Engineer: On PqqD, bacterial coenzyme PQQ synthesis protein D, our nanobody covers a stretch of strand and a neighbouring helix face.

The target: MRKPKAKVVSGNYMDKIPHIAENHEWRELDDGIVEVDMPHKGFYAKIAQKFFHKPAVSHIKLDKYGSVVWKNIDGERTIYDIVGKMNETFPEEESDMLKRVITFFSTLEMNKFVVLK

The starting nanobody: QVQLQESGGGLVQAGGSLRLSCAASGQTFGIQIMGWFRQAPGKEREFVALIFPKIGMMYYADSVQGRFTISRDNAETTVYLQMNSLKPEDTAVYYCAATRGGPTTAAEEYDYWGQGTQVTVSS

The two are predicted to dock like this:
């Protein structure tokens, strides 16, 4: 199995600033849950077109943690800043929050919901 | 070697609720998506909902949107399907499925399957 060659330079992942990718409109639902539009591009779009017969986007719901993370993506806050916001919002979960936020952003980037700059 | 074990099926009256569980065990490293499918007698297996267990991103079939909620436990090895406002047409065997691939509603792209749990909604 070939390992990815991507490297974290000087531990600077936390200094990256997330930006919502183009064509990912979103809205806040009544209970504070965020719903994000996912354009049907590439592999996912191929699957969606075959089985859904739907418009060009899918509506993806985030859980309570992902909803707060998403609402704090403003193109100015670093991932470090967002971990801070999450710790304020969910203080009893602070011990796991760093890993949760890192996992969240790595998954969002892989699925092209965000760009990390 | 991933094993999926469903539970929580049963008989319920229309308008009622049930909560299904699916526990994943074995070599669960790398599972990216877990989901629920259902199959009514004489019909094809139909997508219900999926979740990225590690981050709680979720997608639902139109037929269950607003009535069903997929979720996971804190350990991220068990997913749940909360089924509210149940209708007789929700009667089916419900299957838990998992894949190491990306999000999909195509049953043939899921690598691991549970044995199924019967849900019967009486009128």

What holds them together?

Analyst: Mostly CDR2. Numbering sequentially, without an antibody scheme, binder G56 and M58 form backbone hydrogen bonds with target D63 and K61. Binder F52 and I55 lie against the helix, M57 between helix and strand, and Y59 on the strand. Framework R72 forms a salt bridge with target D63. All structures and binding outcomes here are computed, not measured.

Engineer: P103->S in CDR3: good idea or bad idea for binding?

Analyst: Bad idea; predicted binding drops sharply. Proline only grazes target N111, and with serine the binder has no reliable placement. So slight a contact doesn't explain the loss.

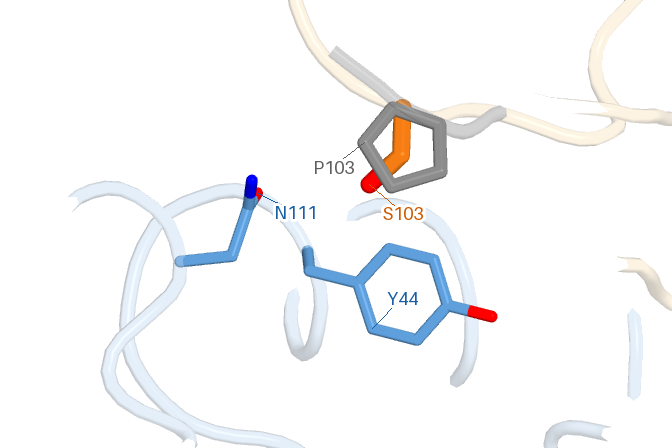
P103->S overlaid on the reference pose near target Y44 and N111, with the old side chain gray, the new orange and target residues blue. Here and below, any dashes link polar atoms that lie close in one sampled model; some don't hold up in repeat predictions, and the text doesn't count them.

Engineer: Could T104->L in CDR3 cost the binder some grip?

Analyst: Yes, the predicted grip loosens greatly. Threonine just brushes target I47, and the leucine variant cannot be placed with confidence, for reasons the contacts leave open.

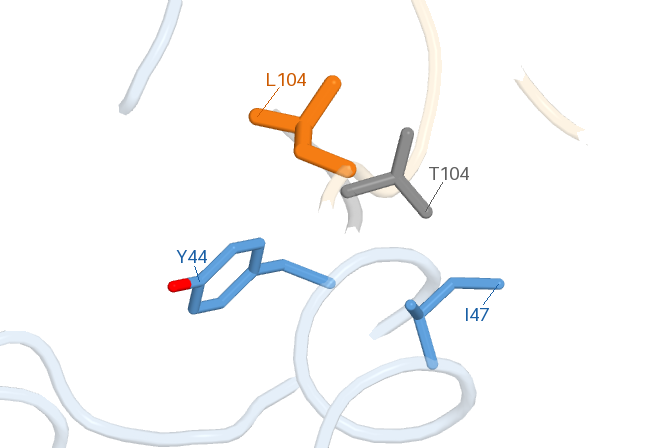
T104->L overlaid on the reference pose near target Y44 and I47.

Engineer: What would you expect from I55->F, M57->L and Y59->W in CDR2?

Analyst: Expect much weaker binding. The original residues cover the target's helix and strand, including F104 and I60, while the variant has no dependable pose. Larger rings may crowd this patch, but no single mutation can be blamed.

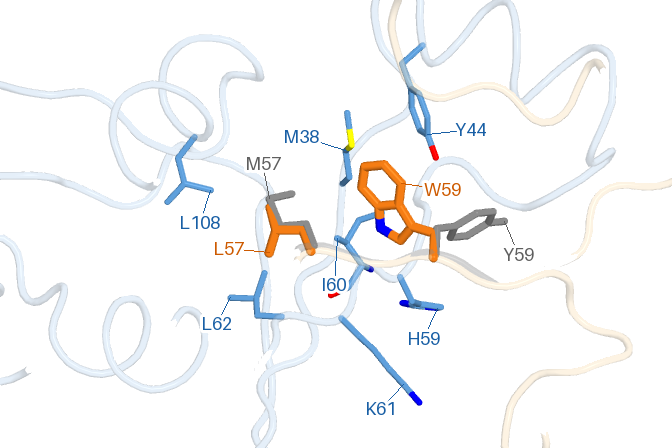
Y59->W and M57->L overlaid on the reference pose near target I60, L62 and L108.

Engineer: Does P103->L make a better or a worse binder?

Analyst: A far better one, as predicted, and it becomes the reference. Where proline hardly reached the target, leucine packs against target M38 and makes a backbone hydrogen bond to N111. Binder F52 also gains target N111, and binder K54 gains target T103. Given the serine result, hydrophobic reach probably matters more than simply removing proline.

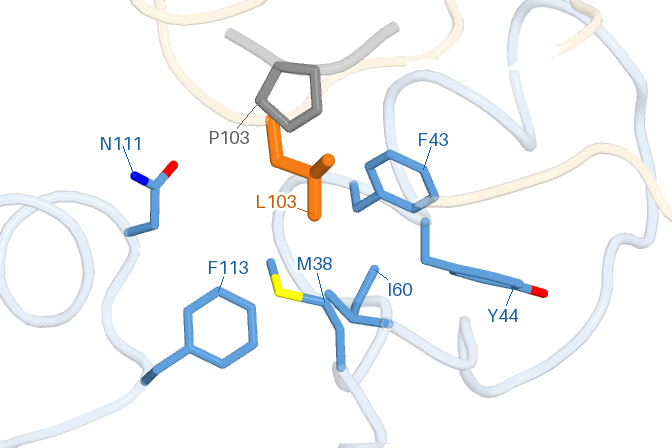
P103->L among target M38, I60, N111 and F113.

Engineer: If a variant with I55->V, Y59->V and T104->R were made, would it lose grip?

Analyst: No, its modelled grip would tighten, making it the reference. Binder V55 keeps isoleucine's contacts with target T103, F104 and T107. Binder V59 keeps target I60 but gives up S58, and binder position 104 has no lasting contact before or after. Binder M57 gains target F104, while binder K54 loses its packing. Smaller side chains may let CDR2 settle better, though their contributions aren't separated.

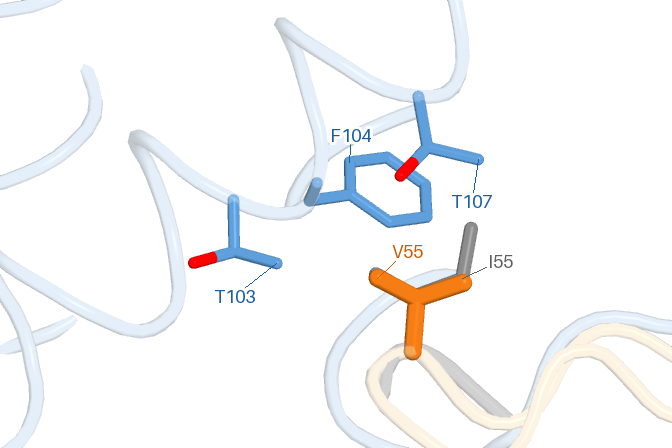
I55->V against target T103, F104 and T107.

Engineer: Q32->L in CDR1, V55->W, and G102->L in CDR3: good idea or bad?

Analyst: Bad idea; computed binding falls steeply. Binder position 32 lets go of target M110, which L102 picks up. Tryptophan retains only target F104 from valine's patch and reaches others, including Y65 and V69. The pose shifts, and binder R72 loses its salt bridge. Tryptophan's bulk plausibly displaces the binder.

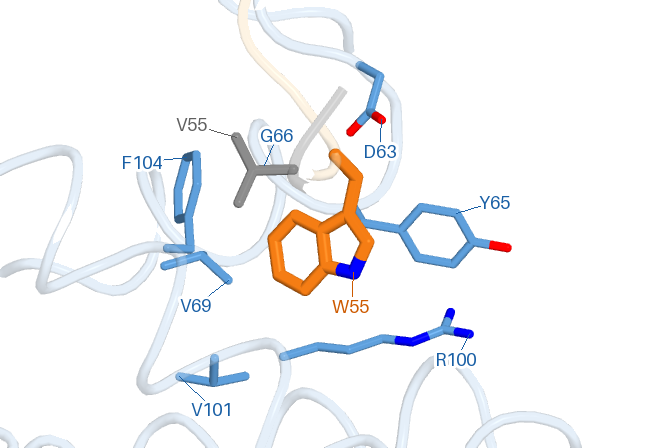
V55->W among target Y65, V69, R100 and F104.

Engineer: Could K54->H, V55->R and G102->E cost some grip?

Analyst: Yes, the predicted grip loosens severely. Binder K54 and G102 touch the target only lightly, whereas V55 sits against its helix. No convincing pose remains afterwards. Charge beside target F104 may be costly, but the other mutations could contribute.

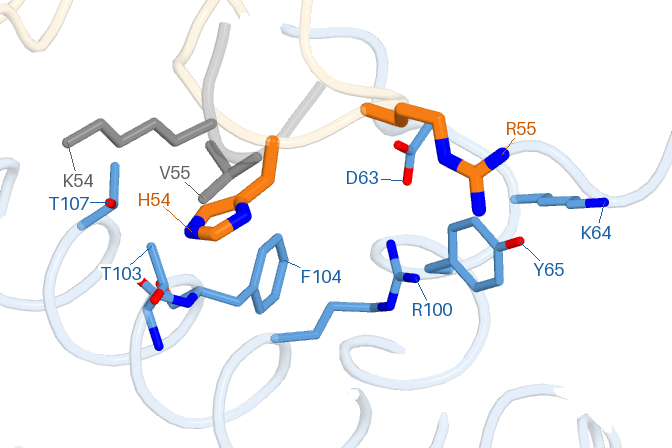
V55->R and K54->H overlaid on the reference pose near target T103, F104 and T107.

Engineer: What would you expect from V55->I, V59->Y and L103->F?

Analyst: Expect weaker binding, likely. Isoleucine and phenylalanine keep their predecessors' partners, and tyrosine regains target S58. However, binder M57 loses target F104 and L108, suggesting that bulkier neighbours disturb its seating.

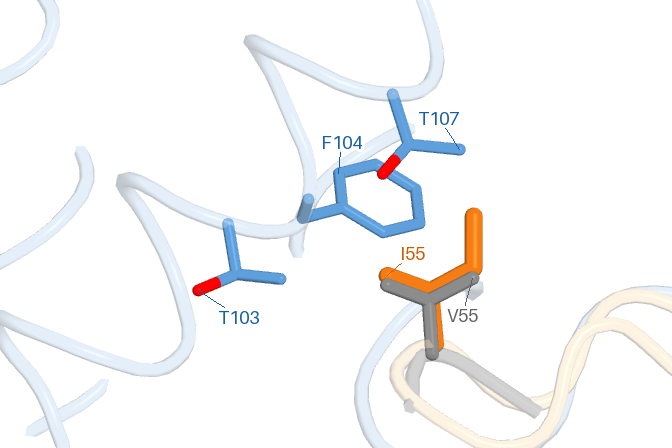
V55->I against target T103, F104 and T107.

Engineer: Does L103->F alone make the binder better or worse?

Analyst: Neither; predicted binding stays comparable, and the reference keeps leucine. Phenylalanine retains target M38 and the backbone bond to N111, though not I60. That points to the CDR2 reversions as the likelier trouble in the previous variant.

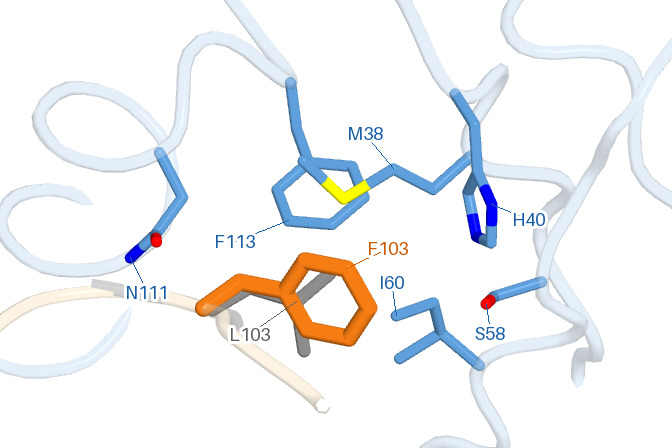
L103->F near target M38, I60 and N111.

Engineer: Would a variant with M58->W, V59->T and L103->F lose grip?

Analyst: No, its predicted grip would tighten, and it becomes the reference. Tryptophan keeps methionine's backbone bond and packing with target K61, and its broad ring extends to L62 and D63. Threonine, shaped like valine, still rests on target I60 but adds a hydrogen bond to the backbone of H59. Binder F103 adds target S58 to leucine's contacts. The gain belongs to the combination.

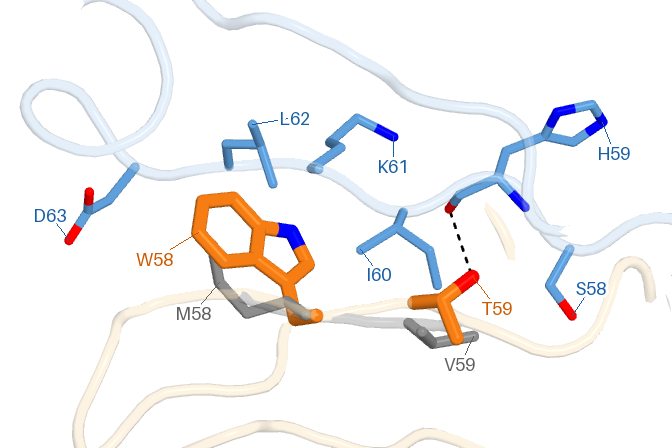
M58->W and V59->T along target residues S58 to D63.

Engineer: F52->T, T59->F and, in CDR3, R100->W: good idea or bad?

Analyst: Bad idea; modelled binding drops a long way. Binder position 52 loses target T107 and N111, and position 59 trades its hydrogen bond for contact with target S58. Tryptophan, like arginine, merely skims target M110. The two CDR2 losses seem the likeliest causes.

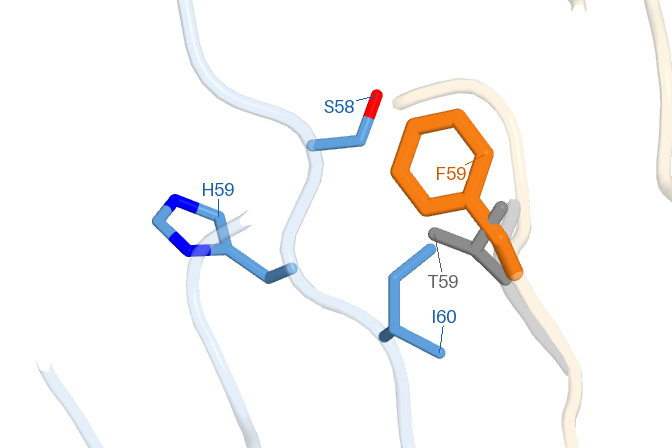
T59->F beside target S58, H59 and I60.

Engineer: Could T59->I by itself cost some grip?

Analyst: Yes, the computed grip loosens. Isoleucine lies against target S58 and I60, but the bond to the H59 backbone disappears. This single mutation suggests that threonine's hydroxyl is worth more here than extra hydrophobic contact.

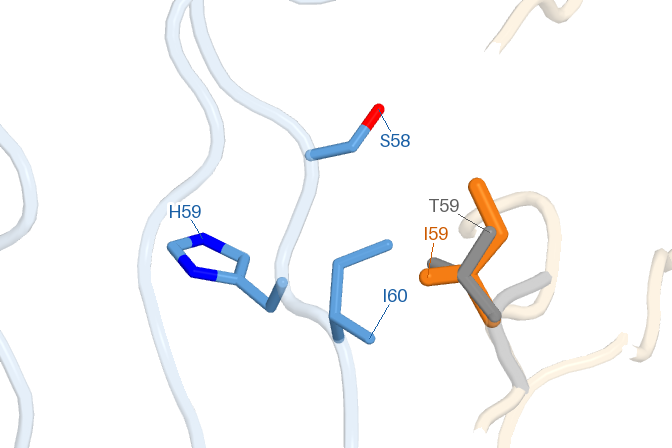
T59->I beside target S58, H59 and I60.

Engineer: What would you expect from G56->K, W58->F and, in CDR3, T105->S?

Analyst: Expect far weaker binding. Both CDR2 backbone pairings survive, and lysine adds packing against target D63. But phenylalanine loses tryptophan's reach to target L62 and D63, and serine drops faint contacts with target H40 and S58. The smaller ring may matter, though it isn't isolated.

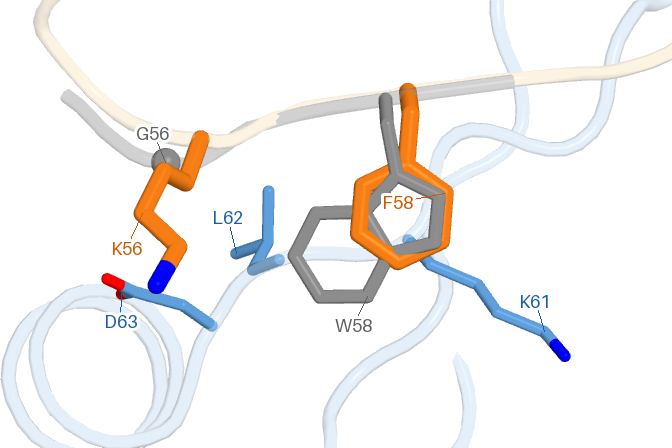
W58->F and G56->K beside target K61, L62 and D63.

Engineer: Does R100->Q give a better or a worse binder?

Analyst: Neither; it is predicted to be comparable, so the reference stands. Both side chains only graze target M110, so the charge appears dispensable.

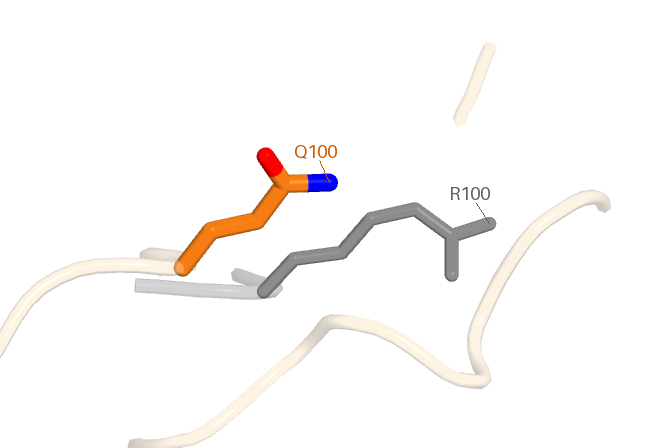
R100->Q, with no target residue close enough to draw.

Engineer: If the G56->S variant were made, would it lose grip?

Analyst: No, its expected grip stays about the same, and the reference keeps glycine. Serine preserves the backbone bond with target D63 and adds packing there, without evident benefit.

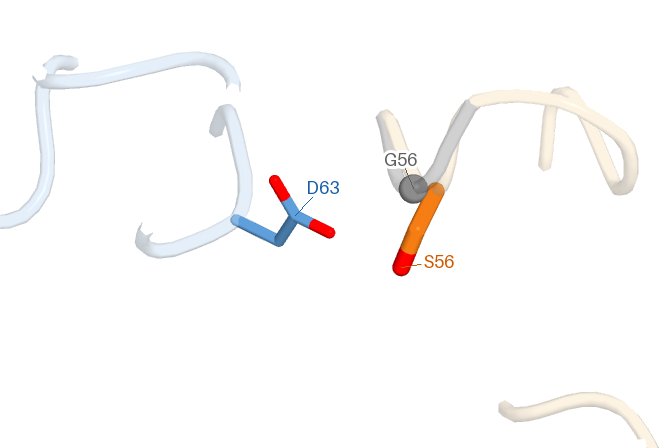
G56->S beside target D63.

Engineer: F52->G, V55->D and F103->L: good idea or bad?

Analyst: Bad idea; predicted binding falls heavily. Binder F52 and V55 cover the target helix, and F103 meets target M38, S58 and I60; the variant has no trustworthy pose. Leucine served well earlier, so removing the F52 ring and putting charge against the helix are the stronger suspects.

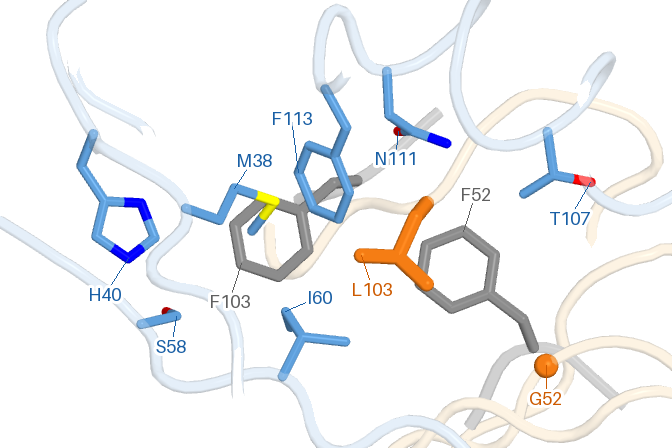
F103->L and F52->G overlaid on the reference pose near target M38, I60, T107 and N111.

Engineer: Which design comes out best?

Analyst: The one carrying I55->V, M58->W, Y59->T, P103->F and T104->R, predicted to bind far better than the start.

Its sequence: QVQLQESGGGLVQAGGSLRLSCAASGQTFGIQIMGWFRQAPGKEREFVALIFPKVGMWTYADSVQGRFTISRDNAETTVYLQMNSLKPEDTAVYYCAATRGGFRTAAEEYDYWGQGTQVTVSS

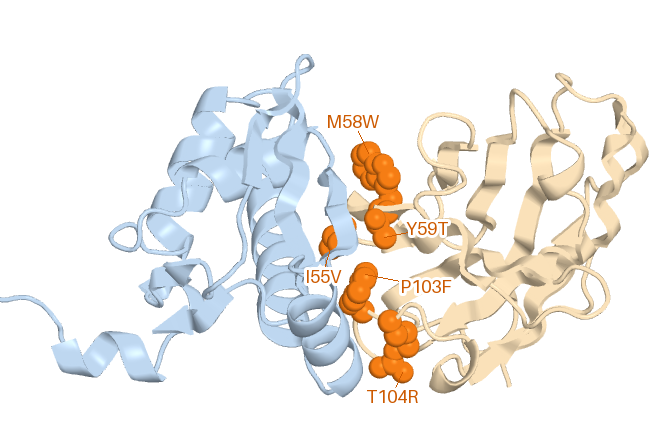
The final complex, with the target pale blue, the binder pale orange and side chains that differ from the start as orange spheres.

Engineer: What does this target want from a binder?

Analyst: Along the strand, the predictions favor backbone pairing from binder positions 56 and 58, with glycine or serine at 56, a broad tryptophan at 58 and a hydrogen-bonding threonine at 59. Against the helix, they favor keeping binder F52 aromatic and position 55 compact and hydrophobic, with M57 spanning both surfaces and R72 paired with target D63. Binder position 103 does well with leucine or phenylalanine reaching target M38.

They disfavor serine at binder 103, isoleucine in place of T59 and, in the starting design, leucine at 104. Large rings or charges at 55 and small residues at 52 also look risky, though that evidence comes only from combined mutations.